Interviewer: The target is a retrotransposon protein from Striga, possibly just one domain of it: MRIEVKNGKSIRIWDKHWIPDFVGQEVQLLPGVERGIHWVSDLLQGDGRGWDEDKVRATFTTEFCNSVLSIKSLKPDQEDFWIWSLDRKGSLKPIDIVIKLKG

The starting binder is a nanobody of 117 residues: EVQLVESGGGLVQPGGSLRLSCAASGGTISTSFMGWFRQAPGKEREFVAAIRVSRGSTAYADSVKGRFTISADNSKNTAYLQMNSLKPEDTAVYYCAKADYDSDDDWGQGTLVTVSS

In silico complex, binder last:
Amino acid sequence: MRIEVKNGKSIRIWDKHWIPDFVGQEVQLLPGVERGIHWVSDLLQGDGRGWDEDKVRATFTTEFCNSVLSIKSLKPDQEDFWIWSLDRKGSLKPIDIVIKLKG
Amino acid sequence: EVQLVESGGGLVQPGGSLRLSCAASGGTISTSFMGWFRQAPGKEREFVAAIRVSRGSTAYADSVKGRFTISADNSKNTAYLQMNSLKPEDTAVYYCAKADYDSDDDWGQGTLVTVSS
């Protein structure tokens, strides 16, 4: 299970499921992380279409930053959601199941 | 080791109803995603419904929306699929699945549902 980031407004920065490469792992935050950075949306540019790279690099260790900055799914007009990715038995294509984040 | 046991399948006429159960042992469902999948003969396994048990969020395949309802009962460690207005094309083996954040998905053995006059 992983979270697909869209507007980033429903995802805490320390959530274990939104950073590719590190799904299920403890998120490593740098010491002195700025007050008011709680949500993934706090790490976005003002239009919500790209990362504020300086904020990202000030928030996470280098390996986590590289994975965060590689996320290309950002869309300010869409909600974040869970994806359950499954291989269909006897199929060449995985199945992605979209489940809304609630609360 | 997590084990999932489906029950409640059977033969039913078109327009009828069935309720499937998926009892989990060896792990709690309360922090898990639970899902139902189905496979008709000669077809690929397809998604039917899923629930995020902790939050109650659900997702359904378009073909079952409005007819099927997924639910979970933490006290019984069991997920359910209420199937109403059944059609012949709903005929399949129905599989329960459980996903956690940190582990491979778990699957049940399946329960057969046949919708025929």

Where is the site?

Designer: It takes in the target's strand residues W82, W84, L86, I95, I97 and I99, and loop residues including M1, H17, S91, L92 and L101 to G103. Numbering is sequential along each chain, with no antibody scheme. All structures and effects of sequence changes here are computed, not measured.

Interviewer: The starting nanobody is our parent sequence. What does F33->R/D105->Y do to it?

Designer: It is predicted to destabilize the complex. Binder position 33 in CDR1 trades an aromatic ring for a positive charge, while 105 in CDR3 trades an acid for a ring. Neither this design nor the parent has a reliable placement on the target, so contacts offer no explanation.

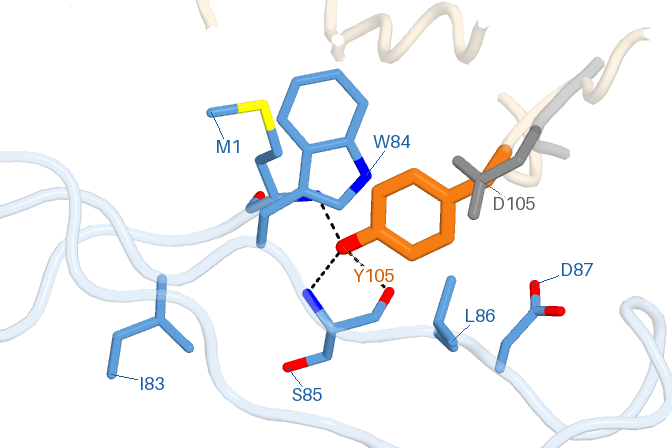
D105->Y near target W84, S85 and L86, with the old side chain gray, the new one orange and target residues blue. Each close-up shows one of several predicted models, with close polar atoms joined by dashes; the description keeps to bonds found in a majority of the models.

Interviewer: And R52->Q/D105->H?

Designer: The predicted stability of the complex is essentially unchanged. A positive charge leaves CDR2 and a negative one leaves CDR3, but the binding position remains uncertain. We keep the parent.

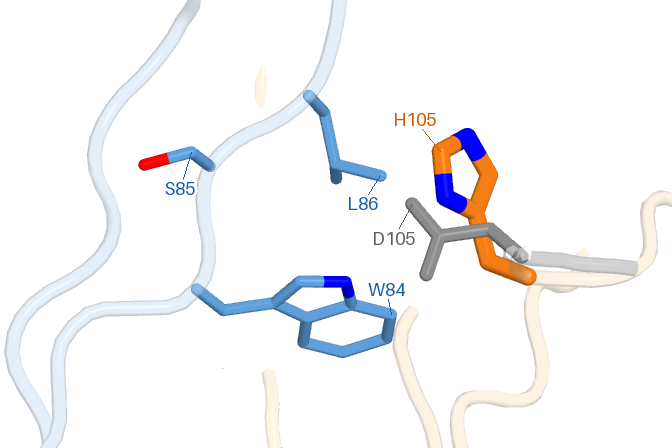
D105->H with target W84, S85 and L86.

Interviewer: What about F33->Q/R52->S/Y101->F?

Designer: Together they are predicted to destabilize the complex. CDR1 loses its ring, CDR2 a long charged side chain and CDR3 a hydroxyl. With no dependable pose, I cannot say which matters.

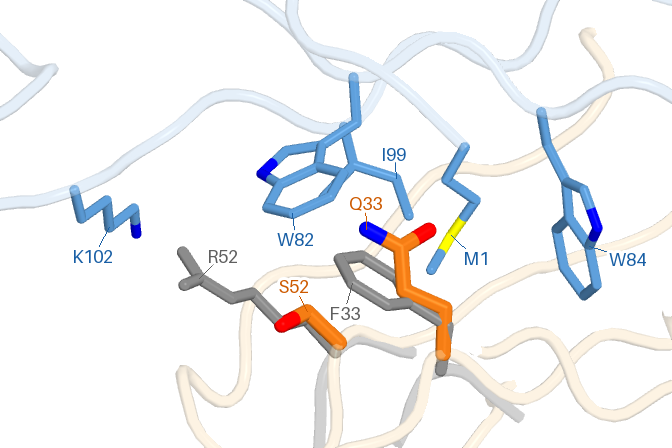
F33->Q/R52->S with target M1, W82, W84, I99 and K102.

Interviewer: How does R52->L/R55->S/A99->K fare?

Designer: It leaves predicted stability about where it was. Two arginines disappear from CDR2 and a lysine enters CDR3, without giving the nanobody a defined seat on the target. The parent stays.

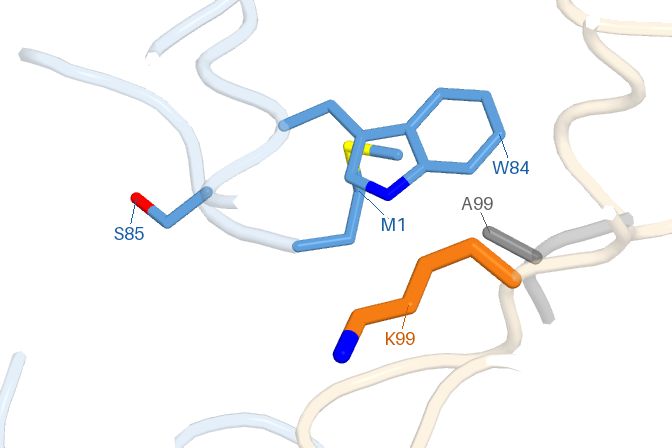
A99->K with target M1, W84 and S85.

Interviewer: Suppose we take F33->K/S57->G.

Designer: That is predicted to destabilize the complex. Lysine replaces the CDR1 ring with a flexible, charged chain, and glycine removes a hydroxyl from CDR2. The pose is still unresolved, so the cause is too.

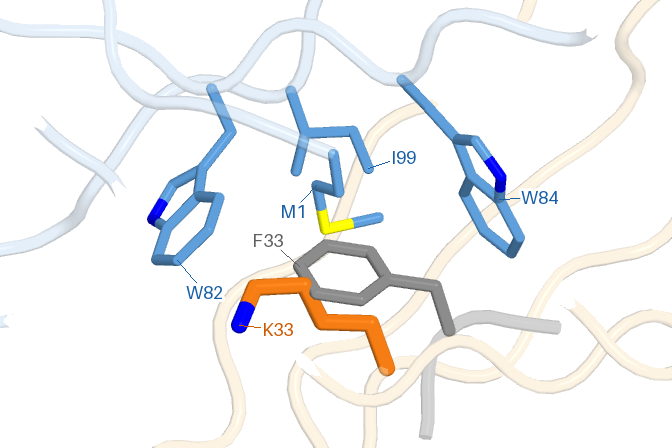
F33->K with target M1, W82, W84 and I99.

Interviewer: And F33->Y/R55->I?

Designer: This pair is also predicted to destabilize the complex. Tyrosine keeps the ring and adds only a hydroxyl, while isoleucine puts a branched hydrocarbon in CDR2. There are no trustworthy contacts to separate their effects.

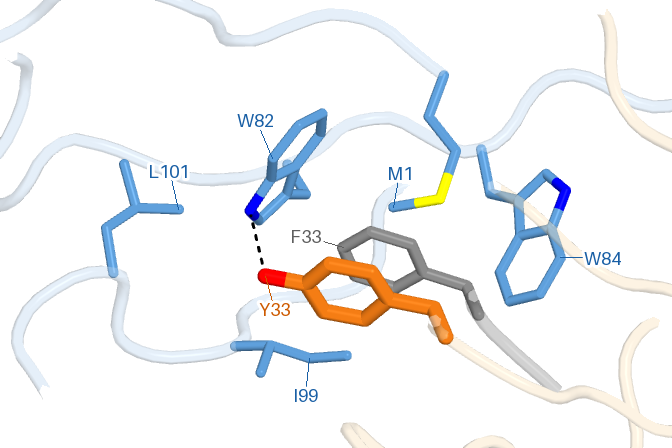
F33->Y with target M1, W82, W84, I99 and L101.

Interviewer: What happens with M34->V/Y101->P?

Designer: The changes are predicted to stabilize the complex, and a definite pose emerges. Binder P101 in CDR3 rests against target H17 and W82, while V34 in CDR1 only grazes target W84. Proline restricts the backbone and offers a compact nonpolar ring, so it may shape the loop to fit those aromatic side chains, though valine could also contribute. This becomes the parent sequence.

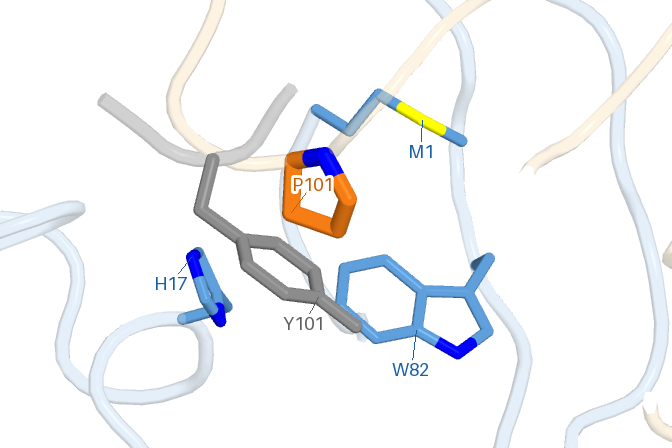
Y101->P with target M1, H17 and W82.

Interviewer: From there, what does R55->S/A99->K/D105->E do?

Designer: It is predicted to stabilize the complex greatly. Binder R55 sits close to target K102, another positive charge; serine removes that likely repulsion and lightly contacts target L101 and G103. Binder A99 lies against target W84, and the longer lysine reaches M1 as well. E105 retains the aspartate's hydrogen bond to W84 and its packing with W84 and L86.

Elsewhere, binder F37 gains contact with target W84, D102 packs against H17, and P101 forms a backbone-to-backbone hydrogen bond with M1. No single change can take the credit. The same changes at 55 and 99 make little difference alongside R52->L in the starting sequence, so context seems to matter. All three pass into the parent sequence.

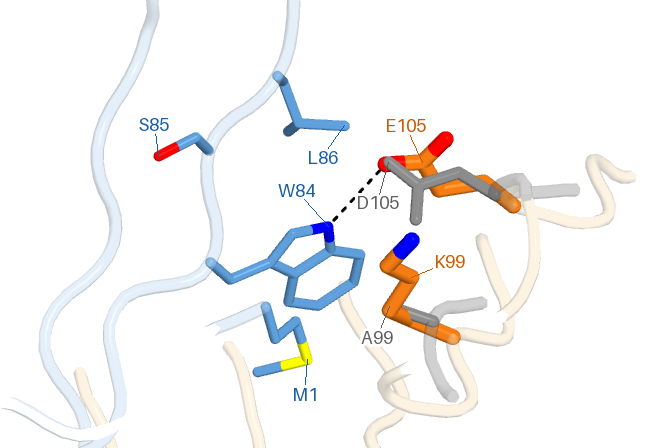
D105->E/A99->K with target M1, W84, S85 and L86.

Interviewer: How about F33->G/D102->L?

Designer: It is predicted to destabilize the complex severely, and the pose becomes uncertain. In the parent, binder F33 nestles among target M1, W82, W84 and I99, a nonpolar cluster that glycine has no side chain to fill. Leucine also cannot supply the side-chain hydrogen bonding available to binder D102, which bonds to target H17. Either loss could be responsible.

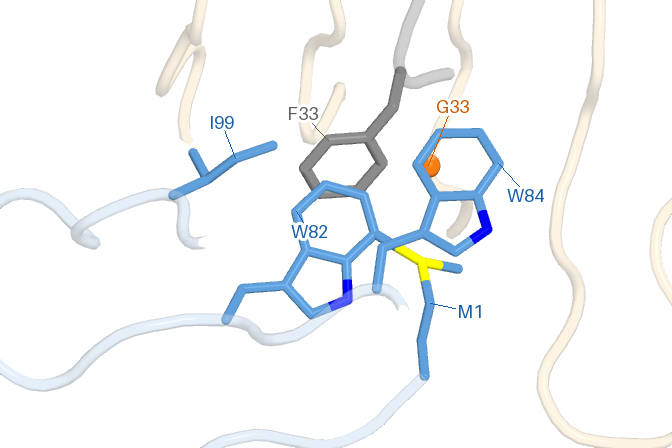
F33->G with target M1, W82, W84 and I99.

Interviewer: What about F33->W/S55->T/K99->R?

Designer: These are predicted to destabilize the complex sharply, leaving no reliable pose. Each keeps its chemical class but adds bulk. Binder F33 and K99 both contact target M1 and W84, so enlarging them may crowd a shared space. Threonine adds a methyl where S55 brushes the target's end.

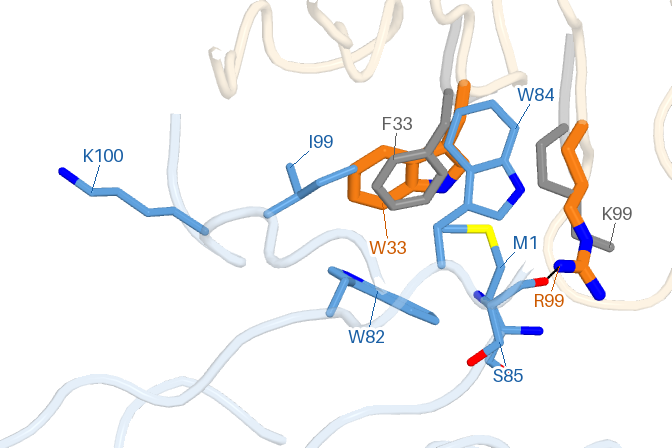
F33->W/K99->R with target M1, W82, W84 and I99.

Interviewer: And F33->W/R52->I?

Designer: Again the pair is predicted to destabilize the complex heavily, with no settled placement. Binder R52 normally lies against target W82 and hydrogen-bonds to the backbone of L101, which an isoleucine side chain cannot do. Tryptophan at 33 is common to this design and the previous one, suggesting a poor fit without isolating it.

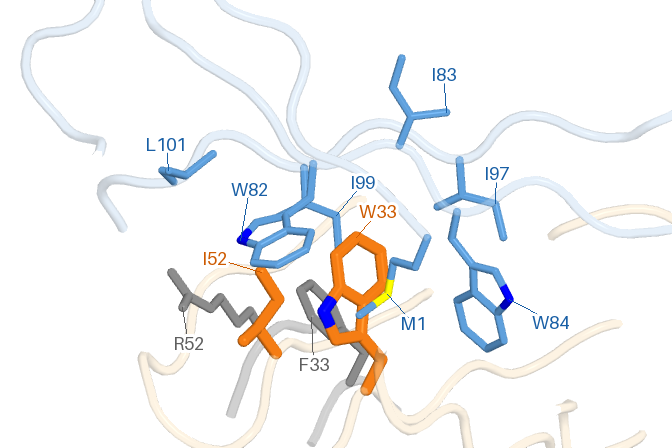
F33->W/R52->I with target M1, W82, W84, I99 and L101.

Interviewer: What does S57->T/D102->S give?

Designer: It is predicted to destabilize the complex, although the pose holds. Binder S57 hydrogen-bonds to the target backbone at K100, K102 and G103. Threonine keeps only the G103 bond and leans against I99 and K100, so its methyl may disturb that arrangement. Binder S102 still bonds to target H17 but loses the aspartate's packing there. The parent is retained.

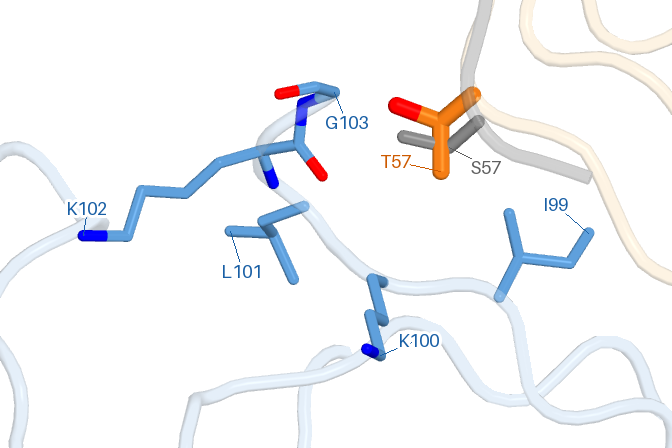
S57->T with target I99, K100, K102 and G103.

Interviewer: What about T31->R/R52->L?

Designer: That is predicted to stabilize the complex. Binder position 31 in CDR1 makes no consistent target contact as either residue. At 52, leucine gives up arginine's packing with target W82 and its bond to the L101 backbone, making only light contact with W82, I99, K100 and L101. The contacts do not explain the gain. Removing a positive charge near the target's lysines might help, but that is an inference. Both changes join the parent sequence.

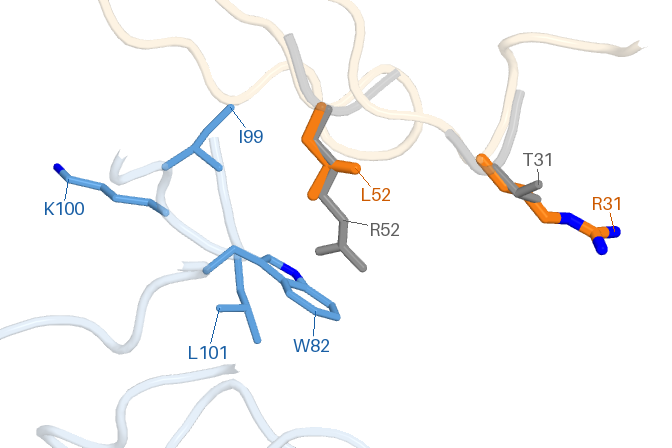
R52->L/T31->R with target W82, I99, K100 and L101.

Interviewer: How does F33->M/A50->D/S57->T turn out?

Designer: It is predicted to destabilize the complex drastically, and the pose is no longer dependable. Methionine is nonpolar but lacks the flat ring that F33 sets against the target's tryptophans. Binder A50 in CDR2 skims target W84, I97 and I99, where an aspartate could be costly to bury. Threonine may again disrupt the backbone bonds made by S57.

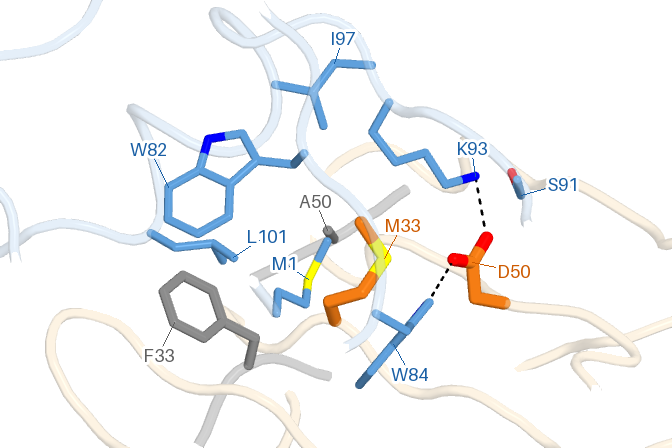
F33->M/A50->D with target M1, W82, W84 and I97.

Interviewer: And S55->R/A59->D/A97->L?

Designer: They are predicted to destabilize the complex strongly, and the nanobody adopts a different pose. In the parent, binder S55 bonds to the backbone of target L101, A59 grazes V98 and I99, and A97 rests against W84. Now binder R55 meets target R88, D59 contacts W84 and bonds to the M1 backbone, and L97 meets I99. Larger side chains at three small positions may no longer fit the earlier arrangement, and the new contacts do not appear to compensate.

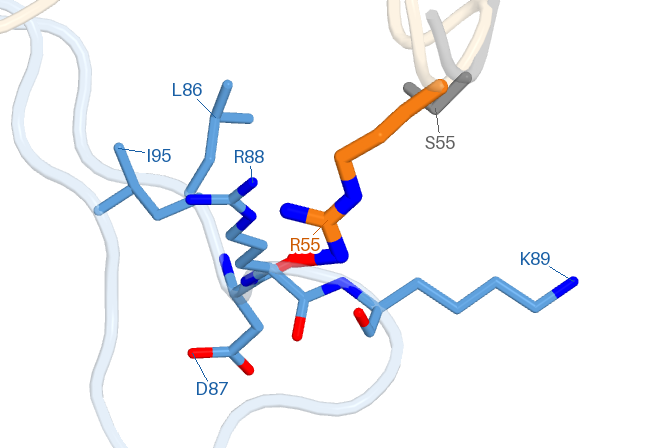
S55->R with target L86, D87, R88 and K89, the old binder laid onto the new pose.

Interviewer: What does K99->V/P101->F/E105->G do?

Designer: It is predicted to destabilize the complex by a wide margin, with no clear pose remaining. Valine lacks the reach of binder K99, which spans target M1 and W84. Phenylalanine replaces the rigid P101, which fits against M1, H17 and W82. Glycine removes the side chain of E105, which contacts W84 and L86. CDR3 plausibly loses several supports at once.

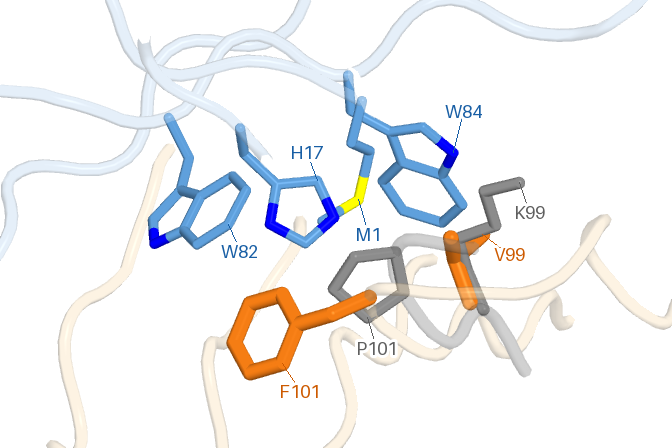
P101->F/K99->V with target M1, H17, W82 and W84.

Interviewer: Which design is best overall?

Designer: The one carrying T31->R/M34->V/R52->L/R55->S/A99->K/Y101->P/D105->E. Its complex is predicted to be far more stable than the starting one, though confidence in the interface is only moderate and real binding is unknown.

Its sequence is: EVQLVESGGGLVQPGGSLRLSCAASGGTISRSFVGWFRQAPGKEREFVAAILVSSGSTAYADSVKGRFTISADNSKNTAYLQMNSLKPEDTAVYYCAKKDPDSDEDWGQGTLVTVSS

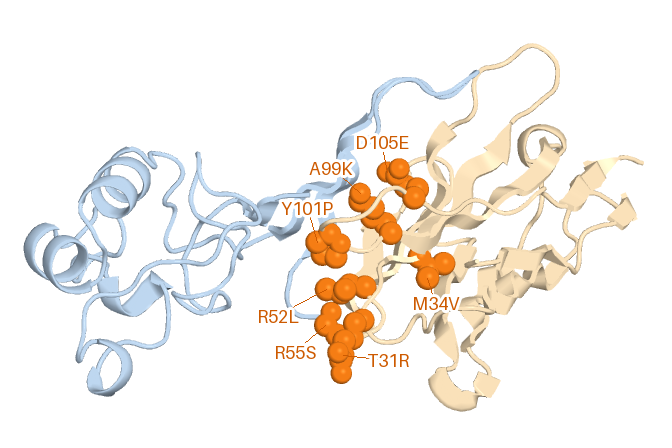
The final complex, with the target pale blue, the binder pale orange and side chains that differ from the start as orange spheres.

Interviewer: What does this target want from a binder?

Designer: The predictions favor nonpolar cover for target M1, W82, W84 and I99, centered on phenylalanine at binder position 33. In CDR3 they favor a small A97 and a long K99 against target W84, a compact P101 beside M1, H17 and W82, and the acids D102 and E105 hydrogen-bonding to H17 and W84 respectively. In CDR2, serines at 55 and 57 suit the backbone of target K100 to G103.

The framework contributes too. Binder F37 covers target W84, L86 and I97, F47 meets I95 and I97, Q39 and the R45 backbone bond to S91, and R45 and W107 lie against L92.

The predictions argue against replacing F33, putting positive charge at 55 beside target K102, adding a methyl at 57, or placing bulk or acids at the small positions 50, 59 and 97. Every design combines changes, so these are tentative preferences for individual positions.